The target is a bacterial tautomerase.

Target sequence: MPYLHLNLPGRFPAAQKRELAVRLCRLYADVMQTQTWRPNIGIAELGEDNLFHLRPHGLEPIVMVLVEFRAGRPNEYRLMLADGIVDACVEILGVPRRWVLIEFTPHKGEEIYRDGKWVADWTPDERAPLSAT

Starting minibinder sequence: VLTYDELYDKLKEFKKLDESDITLKDMEDLIKDLVDFFKKNGDDKLAQVMKDYKIDENDYYKPLRFMLYAMKYWYRKNQ

A model of the two together, with the target as the first chain:
């Protein structure tokens, strides 16, 4: 139910985008202590003429990452996640680290609808995923 | 208290082991090592994050990856 939306400054091979999506799901699950099937990844390819960041020397492309997630974890979890997202973008897409911007939007569970019902608030009891058999 | 390099290398060595050779005691000892490391370096928030970490006994690589992410984040933050 967390959602990571990436706005990319151009077009990238489908294989790279699929690799990035898998990497981000695994990263999210590892850092946020949940299952790899919980995050959803959306990728929107915007051209450099559609995604701007003004620097002192002119406009520069960016990778804009929007993370919709359930509140309740210590802030360190999202800071570790942000660091990992930047690494994934650099390693897989080959973009400069300075291009990656991330904004987090925390939600209460009541702001998330899934499987016909509203999600409960996050609690520490969710940190250990159930054994999958 | 282990140094950054000693602890990071220790985590990487555990990650090379077959999971069947890793024990819950190993994970608990590693968590304590990270708690002690973060406390010595004045990062009480990361120390508390590690102290509160709940080990998934069905996947010891998951806590190892979490510990590596925490160490890498700490290192980058403190440069």
């Amino acid at each position: 139910m967390p959602y990571l939306h990436l706005n990319l400054p151009g077009r990238f091979p489908a294989a790279q985008k699929r690799e990035l999506a898998v990497r981000l799901c695994r990263l999210y699950a590892d850092v946020m202590q949940t299952q790899t099937w919980r995050p959803n990844i959306g990728i929107a390819e915007l051209g450099e003429d559609n995604l701007f960041h003004l620097r002192p020397h002119g406009l520069e492309p960016i990778v804009m990452v929007l993370v919709e997630f359930r509140a309740g974890r210590p802030n360190e979890y999202r800071l570790m996640l942000a660091d990992g997202i930047v690494d994934a973008c650099v390693e897989i897409l080959g973009v400069p680290r300075r291009w990656v911007l991330i904004e987090f939007t925390p939600h209460k569970g009541e702001e998330i609808y899934r499987d016909g019902k509203w999600v409960a608030d996050w609690t520490p009891d969710e940190r250990a995923p159930l054994s999958a058999t | 208290v282990l140094t950054y390099d000693e602890l990071y290398d220790k985590l990487k060595e555990f990650k090379k082991l077959d999971e069947s050779d890793i024990t819950l005691k190993d994970m608990e000892d590693l968590i304590k090592d990270l708690v002690d490391f973060f406390k010595k370096n004045g990062d009480d928030k990361l120390a508390q994050v590690m102290k509160d970490y709940k080990i998934d006994e069905n996947d010891y690589y998951k806590p190892l990856r979490f510990m590596l992410y925490a160490m890498k984040y700490w290192y980058r933050k403190n440069q």

All structures and changes in binding described here came from prediction, not measurement.

## Mutant 1

With D52→E/K62→N, the modelled interface deteriorated, and the starting design remained the incumbent. Binder D52 had hydrogen-bonded through its backbone to target R127, and K62, on binder helix 4, to the backbone of target T34. The mutant could not be placed reliably, so its contacts were unknown. Asparagine may have been too short to reach T34.

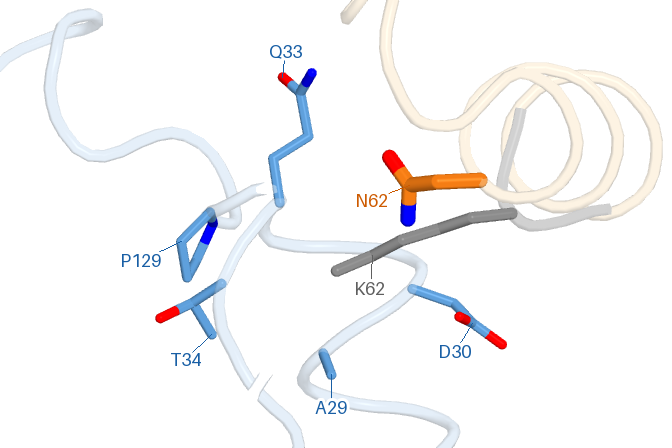
K62→N near target D30 and T34, with the old side chain gray, the new one orange and target residues blue. In every panel, a dashed line is a polar contact in that particular model; only those that persist from model to model count as bonds in the text.

## Mutant 2

I55→K/K62→R improved the modelled interface and became the incumbent. Binder loop position 55 made no stable contact before or after. R62 kept the hydrogen bond to target T34, added bonds to the backbones of A29 and A128, and lay against L130. Arginine can donate to several carbonyls at once, making it the likelier contributor. Elsewhere, binder Y73 met target D83, while binder K72 lost its salt bridge to target D87.

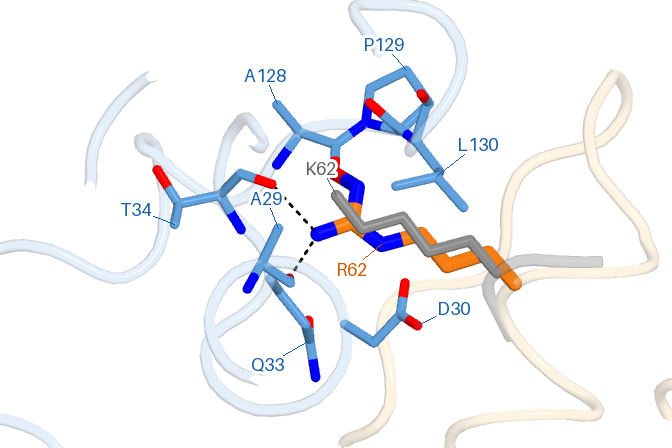
K62→R with target A29, T34, A128 and L130.

## Mutant 3

The modelled interface deteriorated with K54→Y/R62→H. Binder Y54 rested against target R127, as the lysine had. H62 touched target D30 and L130 but lost the backbone hydrogen bonds, probably because its short ring lacked arginine's reach. Binder K72 regained its salt bridge to target D87, evidently without compensating.

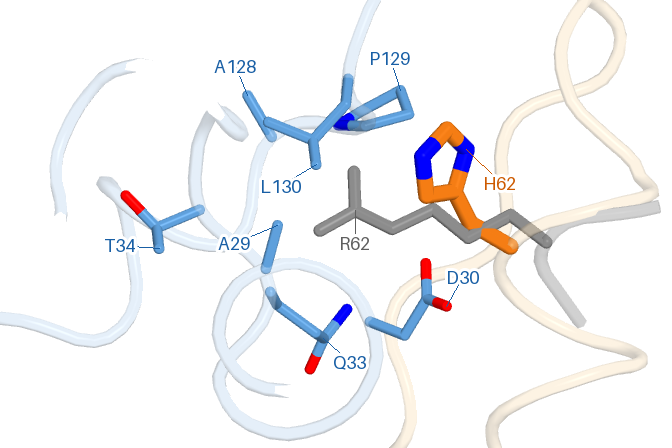
R62→H with target A29, D30, T34 and L130.

## Mutant 4

R62→Y/F66→Y brought a large deterioration of the modelled interface, and no dependable binding arrangement emerged. Binder F66 had sat against target V31, Y77 and M80, a largely hydrophobic patch where an added hydroxyl might be crowded or left unpaired. Tyrosine at binder position 62 was also unlikely to reproduce arginine's hydrogen bonds. Either replacement could have been responsible.

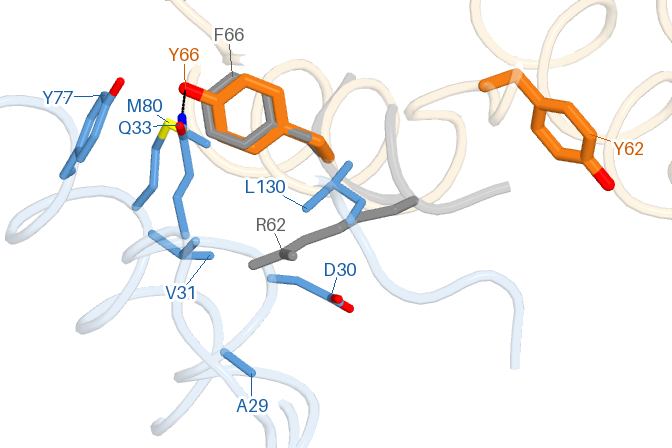
F66→Y and R62→Y with target D30, V31, Y77 and M80.

## Mutant 5

Under D56→Y/F66→N, the modelled interface deteriorated. Binder D56 had only grazed target P129, whereas Y56 lay against both P129 and L130. Binder N66, however, left target V31, Y77 and M80 and hydrogen-bonded to the backbone of D30, against which binder R65 no longer packed. Uncovering the hydrophobic patch probably cost more than the new contacts returned.

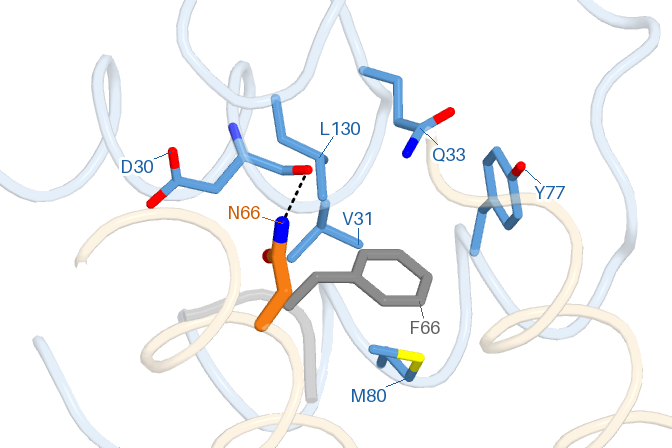
F66→N with target D30, V31, Y77 and M80.

## Mutant 6

L46→V/R65→G made the modelled interface much worse. On binder helix 3, L46 had leaned on target E76, but the shorter valine only brushed E76 and M80. Glycine removed binder R65's salt bridge to target D30 and may have loosened helix 4. The binder shifted, gaining a hydrogen bond from its Y53 to target Y77 but losing those from its R62 to target A29 and T34.

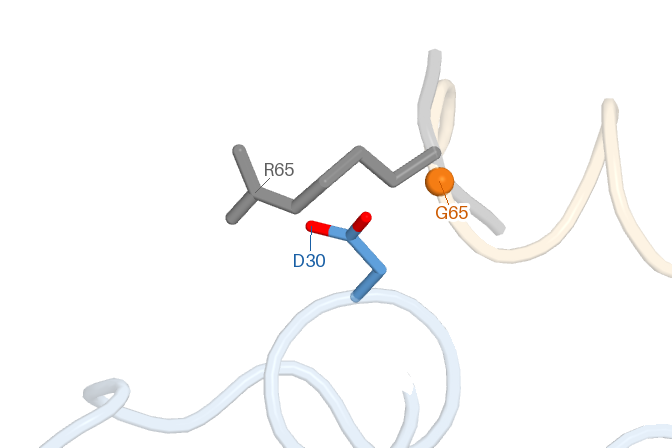
R65→G beside target D30, with the old binder superimposed on the new pose.

## Mutant 7

For Y53→W/R65→I, the modelled interface deteriorated sharply, leaving the binder's position uncertain. Binder Y53, in a loop, had lain against target Q33, where tryptophan may have been too bulky. Isoleucine at binder position 65 could not pair with the charge of target D30, so this mutant, like the previous one, gave up that salt bridge.

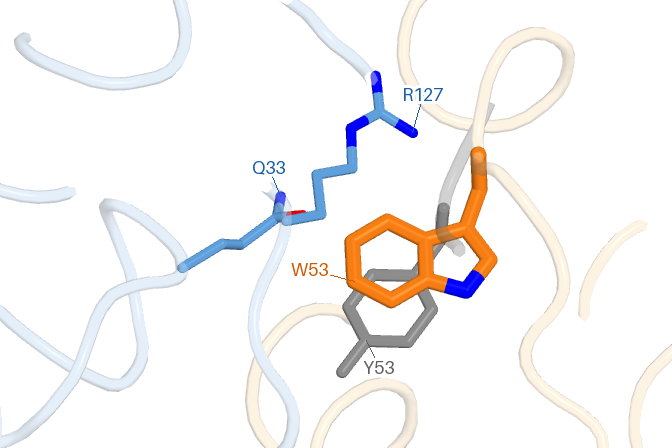
Y53→W with target Q33 and R127.

## Mutant 8

A large deterioration of the modelled interface followed K45→Y/A70→F, and the mutant had no trustworthy placement. Binder K45 had rested on target E76, and tyrosine removed a positive charge beside that acid. Binder A70 had met target M80 with just a methyl group, so a phenyl ring plausibly overfilled the space.

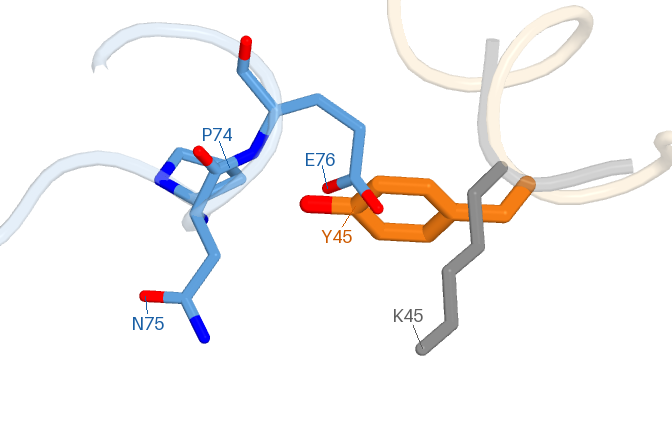
K45→Y near target P74, N75 and E76, with the mutant superimposed on the earlier design's pose.

## Mutant 9

With E28→K/R76→H, the modelled interface improved greatly, and this mutant became the incumbent. On binder helix 2, E28 had made no stable contact, whereas K28 touched target T133 and hydrogen-bonded to its backbone. Binder R76 had formed salt bridges with target D83 and D87 but stood near the like charge of R97. H76 hydrogen-bonded to D83 and still lay against R97, presumably with less repulsion.

The target's C-terminal tail also became more engaged: binder M27 and I31 met its L130, and the backbone of binder K51 bonded to its S131. Binder L46 and D52 lost their respective contacts with target E76 and R127. The gain could not be assigned to either replacement alone.

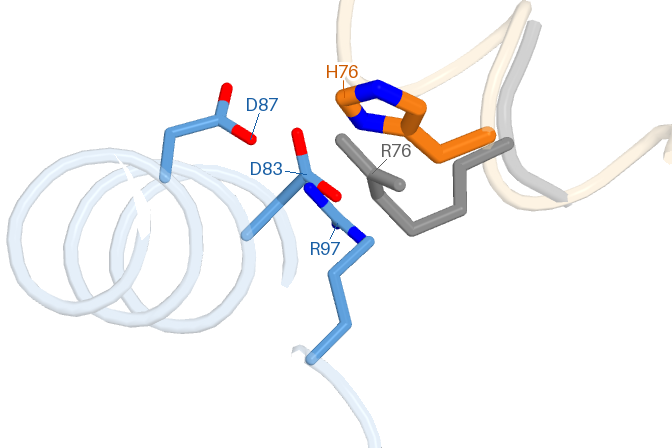
R76→H with target D83, D87 and R97.

## Mutant 10

Y53→A/H76→R caused the modelled interface to deteriorate markedly. Binder Y53 had covered target Q33 and shared a backbone hydrogen bond with L130, while alanine only skimmed Q33 and R127. Binder R76 recovered its salt bridges to target D83 and D87, along with its proximity to R97. Binder M27, I31 and K51 released the target's tail although K28 remained, suggesting that this lysine alone could not secure it.

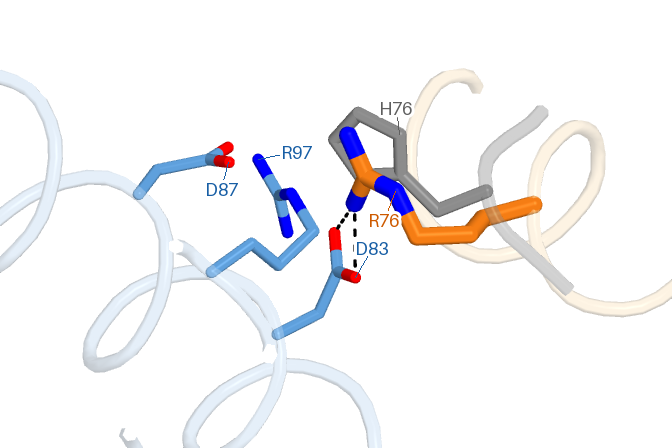
H76→R with target D83, D87 and R97.

## Mutant 11

The modelled interface deteriorated under L24→K/K28→L. Binder L24 had lightly touched target L130 and T133, and K28 had bonded to T133; neither new residue made a stable contact. Leucine has no side-chain donor, while lysine at position 24 made the surface near target L130 more polar. The tail contacts of binder M27, I31 and K51 disappeared, although binder D52 and D56 gained contacts with target R127 and P129, respectively.

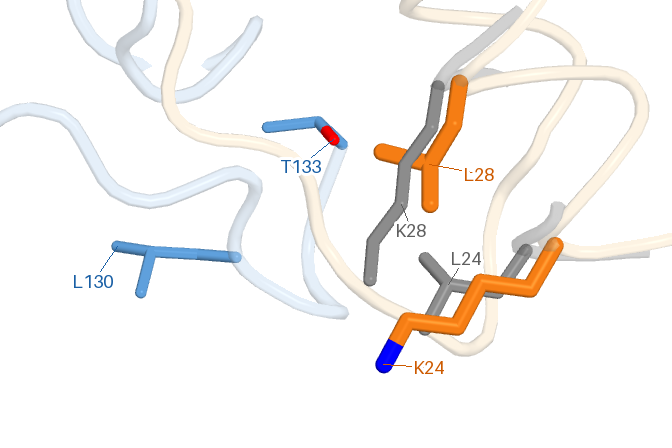
K28→L and L24→K with target L130 and T133.

## Mutant 12

R65→H/A70→M left the modelled interface far poorer. Binder H65 hydrogen-bonded to target D30 in place of the salt bridge, and binder M70 touched target M80, as alanine had. The binder nevertheless shifted, and its M27, I31 and K51 lost hold of the target's tail. Weaker charge pairing, extra bulk against M80, or both may have displaced it.

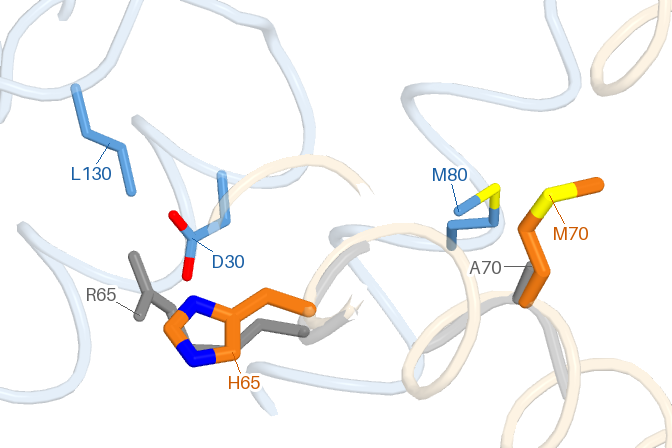
R65→H and A70→M with target D30, M80 and L130.

## Mutant 13

With K45→P/Y53→I, the modelled interface deteriorated severely, and no reliable complex was predicted. Proline removed the lysine beside target E76 and, lacking a backbone amide hydrogen, may have distorted binder helix 3. Branched isoleucine could have altered the binder loop, where Y53 had contacted target Q33 and the backbone of L130.

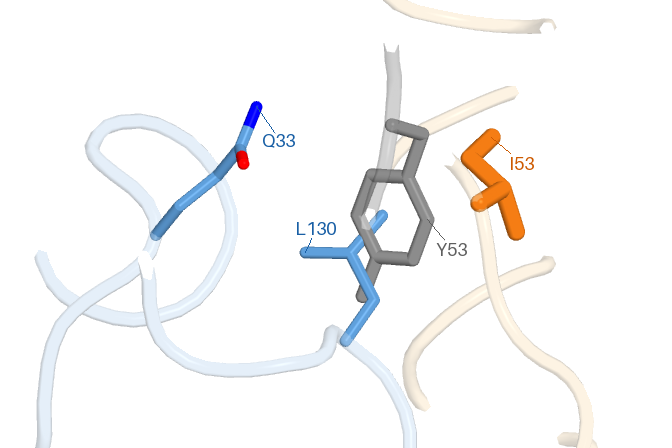
Y53→I with target Q33 and L130.

## Mutant 14

V49→R/H76→Y also degraded the modelled interface heavily, and the mutant's placement was unresolved. Binder V49 had fitted against target E76 and Y77, where arginine may have been too long despite the nearby acid. At binder position 76, tyrosine may have been too large to reproduce histidine's fit against target D83 and R97.

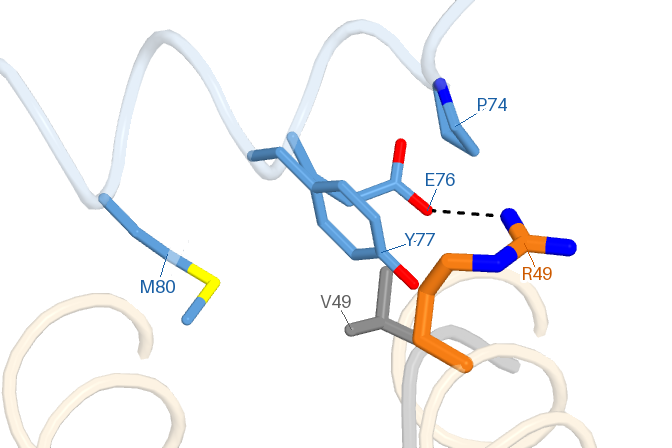
V49→R with target P74, E76, Y77 and M80.

## Mutant 15

The modelled interface became much poorer with L24→K/R62→K. Binder K24 again lost leucine's light contact with the target's tail. Binder K62 kept the hydrogen bonds to the backbones of target A29 and T34, but not the salt bridge to D30 or the contact with Q33 that R62 made in the incumbent. Binder M27, K51 and Y53 lost tail contacts too. Positive charge alone seemed insufficient at position 62, although L24→K confounded the comparison.

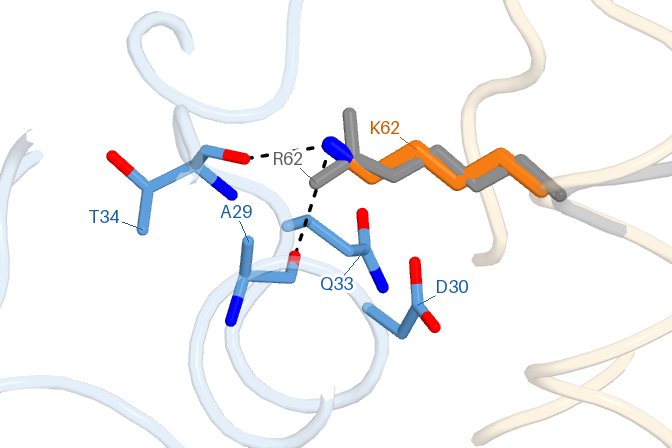
R62→K with target A29, D30, Q33 and T34.

## Mutant 16

K55→Y/Y73→W produced a steep deterioration in the modelled interface. In the incumbent, binder K55 lay against target L130 and bonded through its backbone to R127; tyrosine kept neither contact. Binder W73 met target L79, M80 and D83, as Y73 had, but the binder shifted and its M27, I31 and K51 left the tail. The lost loop contacts or the larger ring could have caused this.

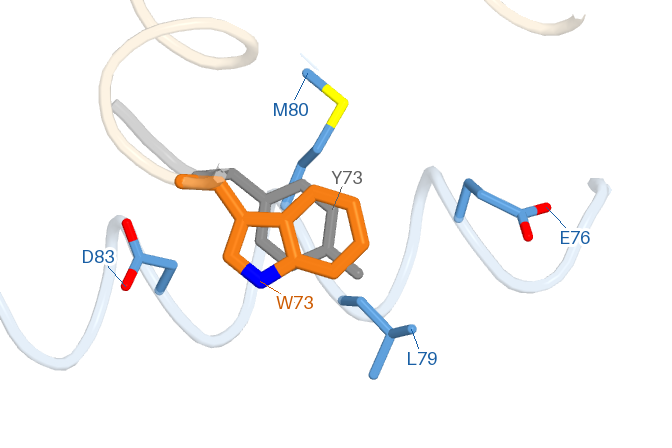
Y73→W with target E76, L79, M80 and D83.

## Mutant 17

After K51→Q/F66→D, the modelled interface deteriorated strongly, with no credible placement. Binder K51 had bonded to target S131 through its backbone, which glutamine could in principle also do. F66→D was the likelier cause, since it put a negative charge at the hydrophobic patch of target V31, Y77 and M80, close to acidic D30.

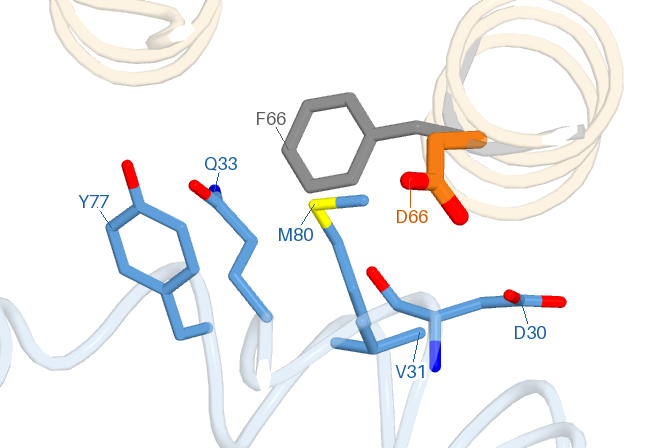
F66→D near target D30, V31, Y77 and M80, with the mutant superimposed on the earlier design's pose.

## The overall best design

Mutant 9 was the best design, carrying E28→K/I55→K/K62→R/R76→H. Its modelled interface was greatly improved over the start and was predicted with confidence.

Final sequence: VLTYDELYDKLKEFKKLDESDITLKDMKDLIKDLVDFFKKNGDDKLAQVMKDYKKDENDYYRPLRFMLYAMKYWYHKNQ

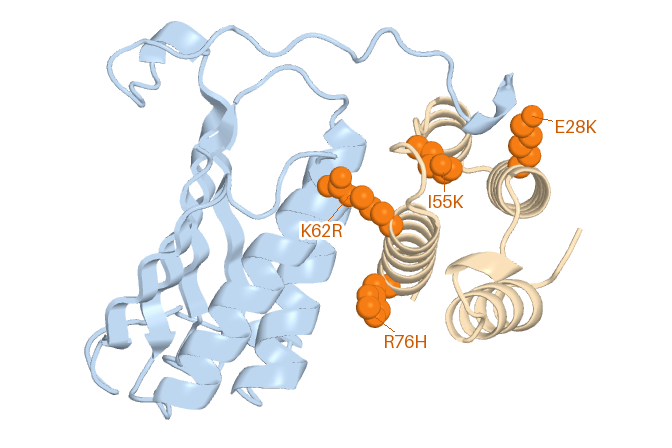
The final complex, with the target pale blue, the binder pale orange and side chains that differ from the start as orange spheres.

## What the target wants

Because replacements came in pairs, preferences at single positions remained inferences. The predictions favored a hydrophobic core on binder helix 4: F66 against target V31, Y77 and M80, Y69 against L27, D30 and V31, a small A70 against M80, and Y73 against L79, M80 and D83. Around it, they favored binder arginines at 62 and 65 for target D30 and the nearby backbone, and a compact hydrogen-bonding histidine at 76 beside target D83 and R97. Binder K45 and V49 covered target E76, with V49 also reaching Y77.

The predictions also favored holding the target's tail, with hydrophobic binder M27 and I31 against L130, binder K28 bonded to T133, and the binder's 51–56 segment, including Y53 and K55, supplying backbone bonds and packing. They argued against polar residues at binder position 66, lysine at 24, extra bulk at 49, 70 or 73, proline or glycine in the contacting helices, and replacing Y53, R62 or R65.